An asparagine on one of the target's helices meets the binder in two ways, through its side chain and through its backbone, with a β-strand lying alongside. The target is a putative quinol monooxygenase from Microbacteriaceae, and our binder is a 117-residue nanobody.

Target sequence: MNDDPVAAGQAPVDLIARIRAGRGHEESVAGLLAEYGQHVSRSPGTLRFEVYRDADDSSRFVVLERYADQAAFEHHLADPANAEFNGAIAGMVTGASELQFLRS

Starting nanobody: QVQLQESGGGLVQAGGSLRLSCKASGITVSRYLMTWYRQAPGKERELVALIYPNGNIMTVDSVKGRFTISRDNVQNTVYLEMNNLKPEDTAVYYCNALSGDTKGDYWGQGTQVTVSS

We number each chain sequentially, without an antibody scheme, which makes that asparagine target Asn86. At the start it hydrogen-bonds with the binder's Tyr52 and Asn54, both in CDR2. Binder residues 57 to 61 pair with the target strand at Ser97 and Leu99, while CDR3 rests against target Leu77, Ala78 and Pro80.

Every structure and binding effect here comes from computation, not experiment. Each mutant makes one or more swaps in the best binder so far, which we call the reference.

## Mutant 1: Ser99Glu

If we make Ser99Glu, does predicted binding suffer?

Result: No, it is predicted to improve. This CDR3 position only grazes target Ala78 with either side chain, and elsewhere binder Asp61 loses its salt bridge to target Arg18. The contacts do not explain the gain. This mutant becomes the reference.

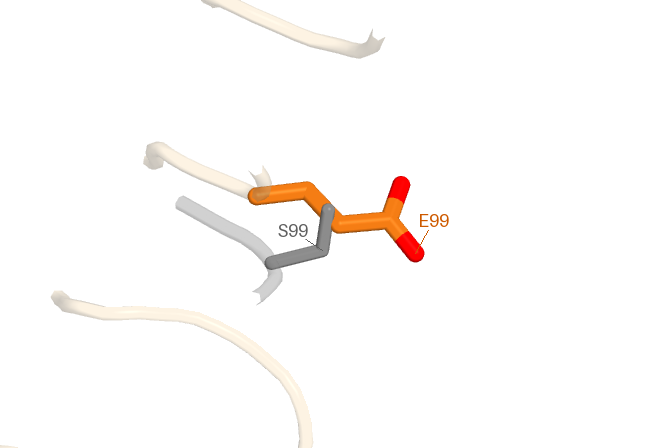
Ser99Glu, with the old side chain gray and the new one orange; target residues, blue in these close-ups, are too distant to be drawn here. In every panel, a dashed line is a polar contact in that particular model; the discussion ignores those that don't recur across predictions.

## Mutant 2: Met58Gln

What is the verdict on Met58Gln?

Result: Detrimental, as modelled. In CDR2, methionine lies against Ser97 and Leu99 of the target strand. Glutamine keeps the first contact and hydrogen-bonds to target Asn86, but lets go of the leucine. In this setting, the new bond apparently does not repay the lost nonpolar packing. The reference stands.

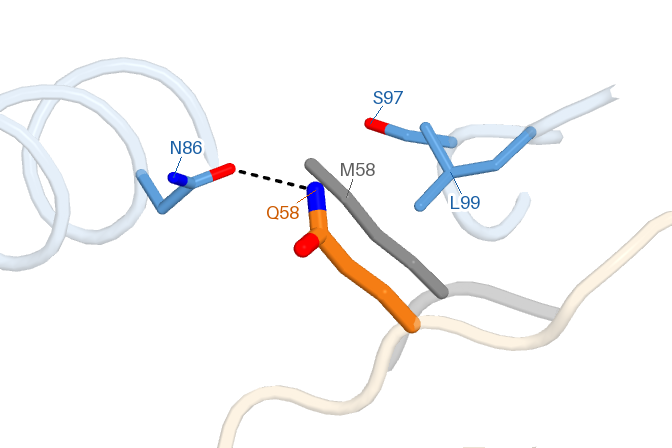
Met58Gln beside target Asn86, Ser97 and Leu99.

## Mutant 3: Tyr52Phe/Asn56Pro/Asp105Thr

Is Tyr52Phe/Asn56Pro/Asp105Thr harmful or helpful to the complex?

Result: Helpful, by prediction. Lacking the hydroxyl, binder Phe52 gives up hydrogen bonds to target Asn82 and Asn86, yet its ring still covers both and target Ala83. Binder Pro56 settles against target Asn86, which asparagine only brushed. In CDR3, position 105 stays at the fringe of target Asn2.

Elsewhere, binder Asn54 moves its hydrogen bond from the backbone of target Asn86 to that of Ala83. Binder Glu44 trades contact with target Gly9 for a salt bridge to target Arg103, and binder Trp107 gains a backbone hydrogen bond to target Asn2. We cannot credit any single swap, and all three enter the reference.

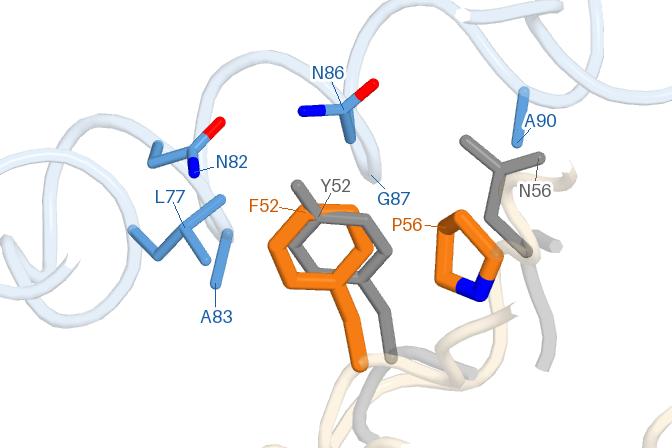
Tyr52Phe/Asn56Pro with target Leu77, Asn82, Ala83, Asn86, Gly87 and Ala90.

## Mutant 4: Pro56Ser

True or false: Pro56Ser outperforms the reference in predicted binding?

Result: False, it is expected to underperform. Proline sits against target Asn86, whereas serine only skims that residue and target Ala90. The salt bridge from binder Glu44 to target Arg103 also goes. Proline's ring probably supplies both packing surface and a stiffer CDR2 turn. We keep it.

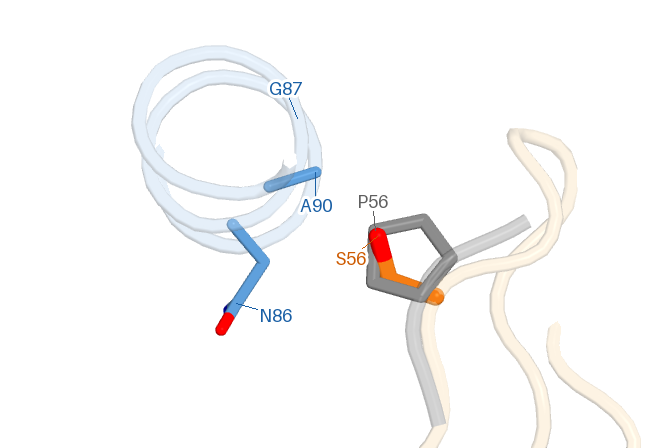
Pro56Ser near target Asn86, Gly87 and Ala90.

## Mutant 5: Ile57Leu

How would you classify the effect of Ile57Leu on modelled affinity: enhancing, neutral or detrimental?

Result: Detrimental in the model. Isoleucine rests on target Ala96, while leucine hardly reaches target Ala96 or Ser97. These side chains are the same size and similarly nonpolar, so shape is the likely difference: isoleucine branches next to the backbone, which also suits a strand. Isoleucine stays.

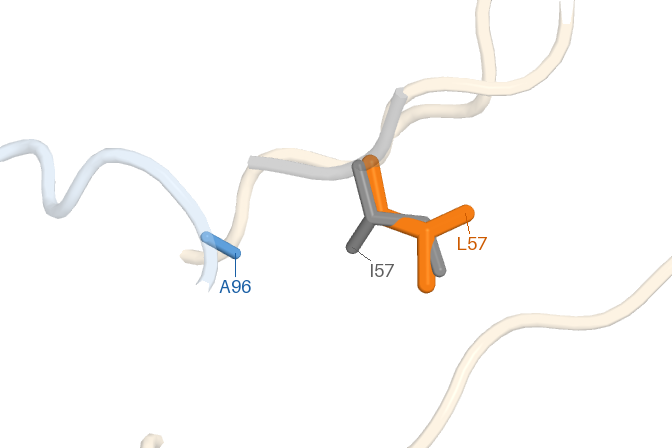
Ile57Leu next to target Ala96.

## Mutant 6: Phe52Arg/Met58Leu/Thr59Val

Does Phe52Arg/Met58Leu/Thr59Val enhance binding?

Result: No, it greatly reduces predicted binding. In the reference, binder Phe52 covers the target helix, Met58 lies on target Ser97 and Leu99, and binder Thr59 pairs its backbone with those same two residues. The mutant cannot be placed reliably, so we have no new contacts to read. Disturbing helix and strand contacts together may be too much, but no one swap can be blamed. None is kept.

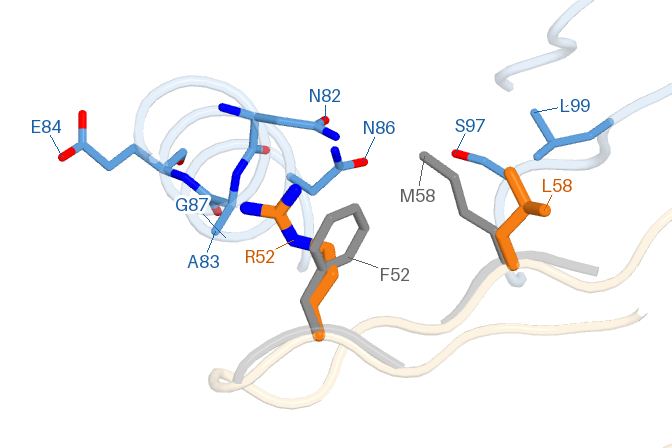
Phe52Arg/Met58Leu laid onto the reference pose, with target Asn82, Ala83, Asn86, Ser97 and Leu99 among the residues drawn.

## Mutant 7: Phe52Asn

If we make Phe52Asn, does binding suffer?

Result: Yes, predicted binding suffers badly. The phenyl ring spans target Asn82, Ala83 and Asn86, and with asparagine in its place no dependable binding mode emerges. A short polar side chain presumably cannot cover that stretch of helix. We retain phenylalanine.

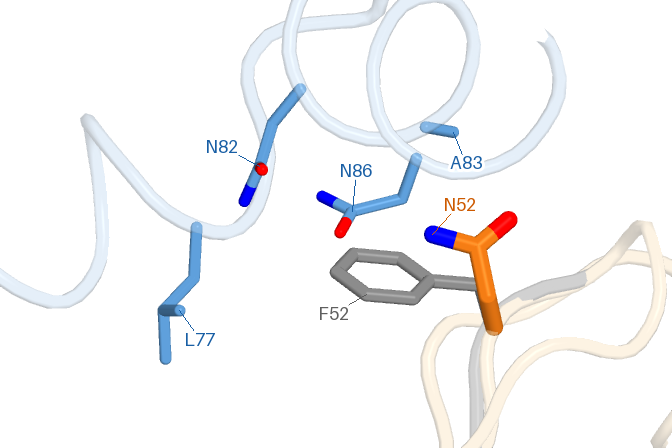
Phe52Asn overlaid on the reference pose, with target Leu77, Asn82, Ala83 and Asn86.

## Mutant 8: Tyr106Val

Your verdict on Tyr106Val?

Result: Strongly detrimental, as computed. This tyrosine at the end of CDR3 leans on target Asn2, and the valine mutant has no trustworthy placement. That contact alone seems too modest to explain so large a loss, so the ring may also support the loop's shape. The reference is unchanged.

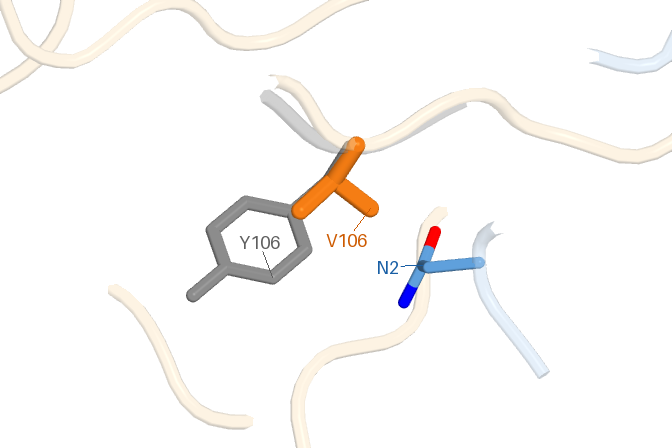
Tyr106Val superimposed on the reference pose, beside target Asn2.

## Mutant 9: Met58Gln

Is Met58Gln, made in the present reference, harmful or helpful?

Result: Helpful, the model predicts. Glutamine again hydrogen-bonds to target Asn86, but now it also preserves methionine's packing against both target Ser97 and Leu99. Since mutant 2, the binder has acquired Tyr52Phe/Asn56Pro/Asp105Thr. Perhaps the changes around target Asn86 let glutamine reach the helix without leaving the strand. A swap's value depends on its surroundings, and this one now joins the reference.

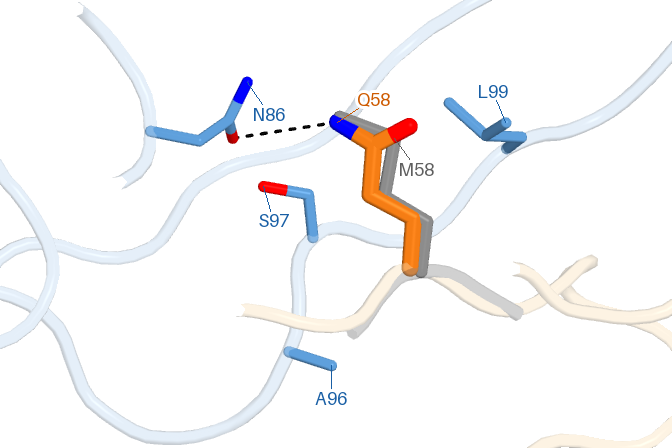
Met58Gln with target Asn86, Ala96, Ser97 and Leu99.

## Mutant 10: Ile57Pro

True or false: Ile57Pro beats the reference in modelled binding?

Result: False, it is predicted to fall far short. Isoleucine's packing on target Ala96 gives way to glancing contact with target Ala96 and Ser97. Its neighbours loosen too: binder Asn54, Pro56 and Gln58 lose their packing against target Ala83, Asn86 and Leu99, respectively. A second consecutive proline plausibly distorts this CDR2. We discard the swap.

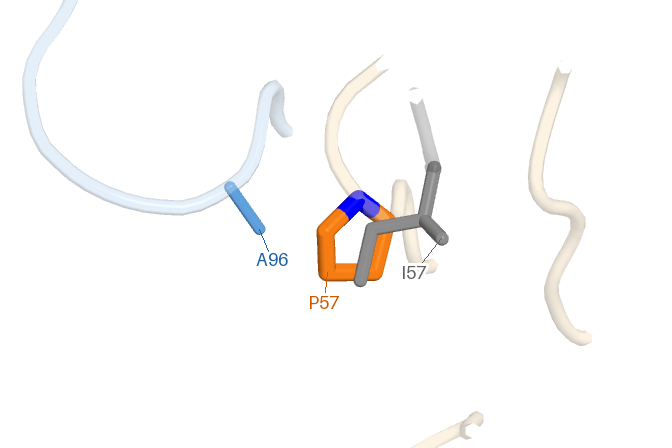
Ile57Pro beside target Ala96.

## Mutant 11: Phe52Gln

Is the effect of Phe52Gln on computed affinity enhancing, neutral or detrimental?

Result: Detrimental, by prediction. Glutamine hydrogen-bonds to target Asn82 and still meets target Ala83, but lacks the ring's packing on target Asn82 and Asn86. Binder Gln58 also loses its bond to target Asn86. Broad coverage seems worth more here than an added polar bond, so phenylalanine remains.

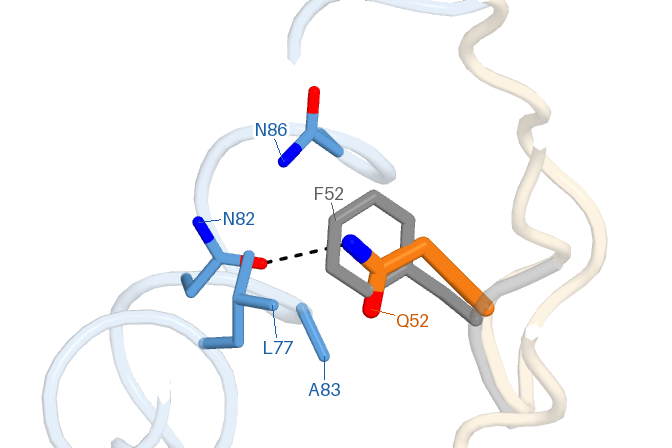
Phe52Gln among target Leu77, Asn82, Ala83 and Asn86.

## Mutant 12: Asp101Glu

Does Asp101Glu enhance binding?

Result: No, predicted binding is about the same. In CDR3, aspartate makes a backbone-to-backbone hydrogen bond with target Ala78 and rests on target Pro80. The longer glutamate only grazes target His75 and Ala78. Binder Arg45 loses its salt bridge to target Glu74, and binder Trp107 its bond to target Asn2. The contacts do not explain why this costs so little. We stay with aspartate.

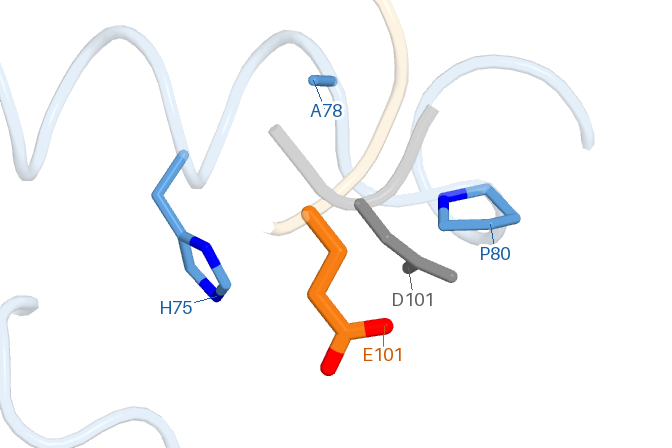
Asp101Glu near target His75, Ala78 and Pro80.

## Mutant 13: Leu98Val

If we make Leu98Val, does binding suffer?

Result: No, it is expected to hold steady. This CDR3 leucine touches target Glu74 and Ala78. The shorter valine keeps only the alanine contact, and binder Thr102 comes away from target His75. A smaller nonpolar group appears sufficient, but it brings no gain, and the reference keeps leucine.

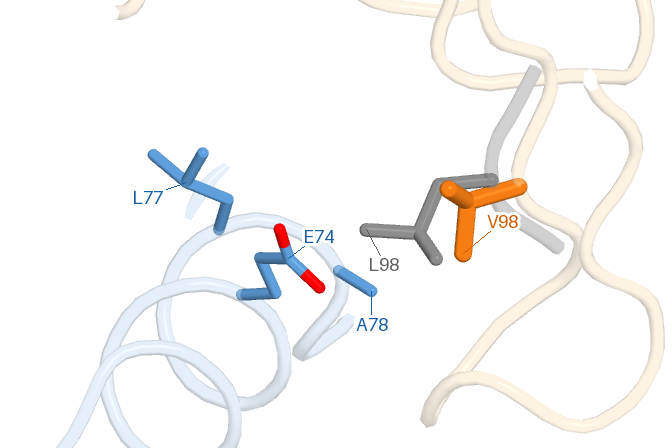
Leu98Val with target Glu74, Leu77 and Ala78.

## Mutant 14: Asn54Tyr

What verdict would you give Asn54Tyr?

Result: Severely detrimental in the model. This CDR2 asparagine nestles against target Ala83 and hydrogen-bonds to its backbone. With tyrosine, the binder's position becomes uncertain. A bulky ring probably cannot fit where a small amide approaches the helix so closely. Asparagine stays.

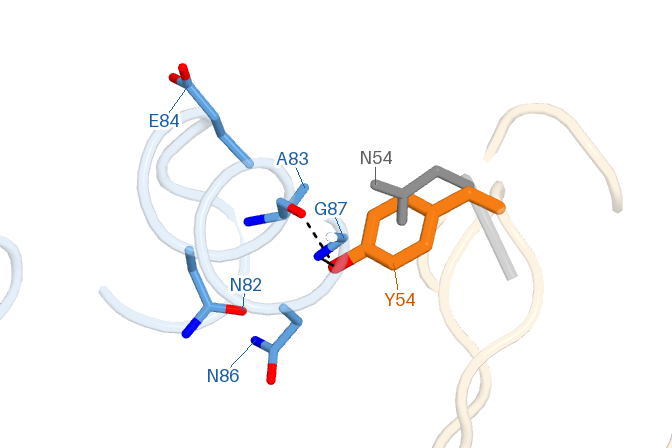
Asn54Tyr with target Asn82, Ala83, Glu84, Asn86 and Gly87.

## Mutant 15: Asp101Leu

Does Asp101Leu harm or help the complex?

Result: It is predicted to do great harm. Aspartate engages target Ala78 and Pro80, while the leucine mutant yields no convincing complex. Recall that glutamate weakens those same contacts at no clear cost. We can infer that charge or polarity matters more here than the exact contacts. The swap is dropped.

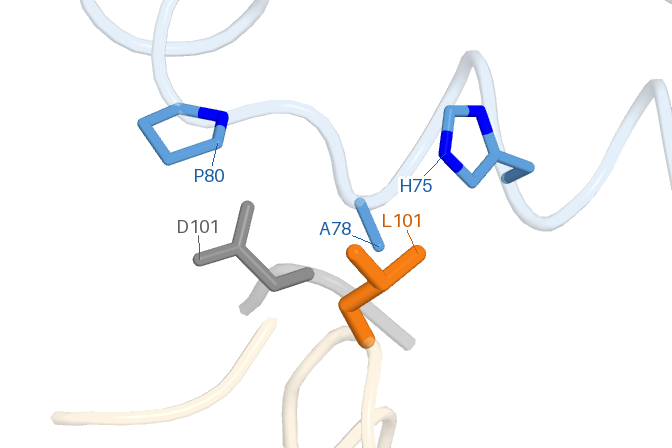
Asp101Leu laid onto the reference pose, near target His75, Ala78 and Pro80.

## Mutant 16: Phe52Gln/Ile57Pro/Gly100Asn

True or false: Phe52Gln/Ile57Pro/Gly100Asn outperforms the reference?

Result: False, its predicted binding is weaker. Binder Gln52 hydrogen-bonds to target Asn82 and the backbone of target Leu77, retaining the ring's contacts with target Ala83 and Asn86. Binder Pro57 exchanges packing on target Ala96 for a backbone bond with target Ser97. Binder Asn100 reaches target Pro80, where glycine only brushed target Ala78.

Meanwhile, binder Asn54 loses its hold on target Ala83, and binder Leu98 leaves target Glu74. The drop is smaller than with Ile57Pro alone, suggesting some compensation from the other swaps. None is carried forward.

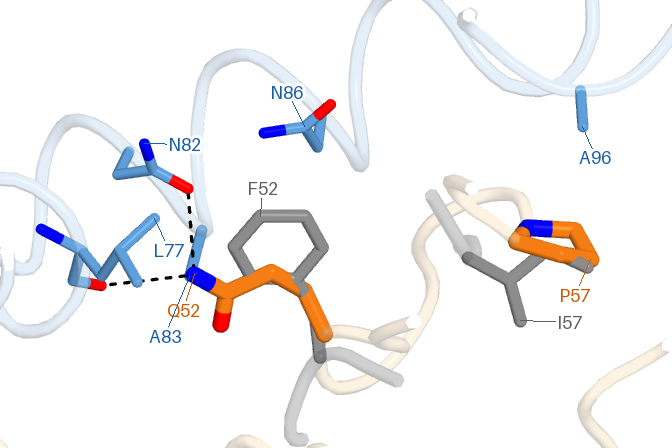
Phe52Gln/Ile57Pro with target Leu77, Asn82, Ala83, Asn86 and Ala96.

## Mutant 17: Thr59Trp/Leu98Val/Tyr106Ile

How would you classify Thr59Trp/Leu98Val/Tyr106Ile: enhancing, neutral or detrimental?

Result: Highly detrimental to predicted affinity. Binder Trp59 preserves the backbone pairing and adds packing on target Ala96 and Glu98. However, binder Val98 loses target Glu74, and binder Ile106 loses target Asn2 without finding another steady partner. Binder Leu47 and Asn54 also stop packing against target Phe73 and Ala83, respectively.

Since Leu98Val alone is neutral and Tyr106Val costly, we might suspect the missing tyrosine, but neither Tyr106Ile nor Thr59Trp is tested alone. The reference stands.

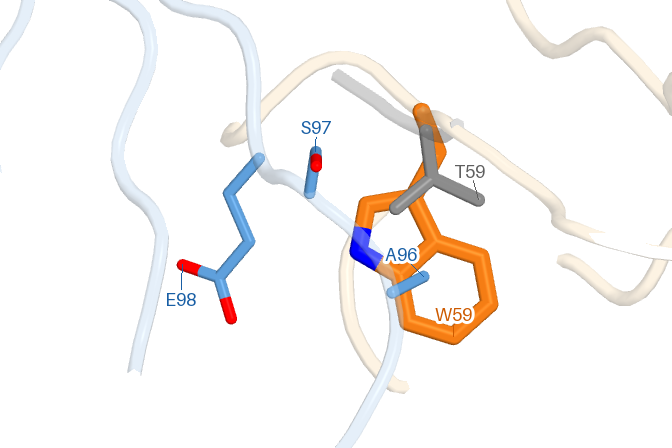
Thr59Trp beside target Ala96, Ser97 and Glu98.

## What does this target want?

The best design is mutant 9, which carries Tyr52Phe/Asn56Pro/Met58Gln/Ser99Glu/Asp105Thr. It is predicted to bind far better than the starting nanobody, with moderate confidence in the modelled interface.

Final sequence: QVQLQESGGGLVQAGGSLRLSCKASGITVSRYLMTWYRQAPGKERELVALIFPNGPIQTVDSVKGRFTISRDNVQNTVYLEMNNLKPEDTAVYYCNALEGDTKGTYWGQGTQVTVSS

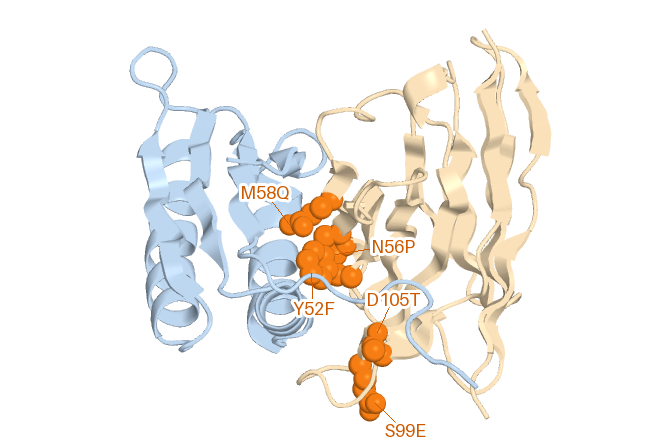
The whole final complex, with the target pale blue, the binder pale orange and side chains that differ from the start as orange spheres.

Against the target helix from Asn82 to Asn86, the predictions favor a CDR2 with an aromatic ring at 52, a small hydrogen-bonding amide at 54 and proline at 56. Along the target strand, they favor isoleucine at binder position 57, with backbone pairing through binder Thr59 and Asp61. Glutamine at binder position 58 links helix and strand, but is favored only in the setting where it also keeps its packing on target Leu99.

In CDR3, the predictions accept leucine or valine at 98, and prefer glutamate to serine at 99, an acidic side chain at 101 and tyrosine at 106. They argue against replacing the binder's ring at 52 with an amide, adding bulk at 54, placing serine at 56, using leucine or proline at 57, or putting aliphatic side chains at 101 or 106. On this surface, they generally disfavor gaining a hydrogen bond at the expense of existing packing.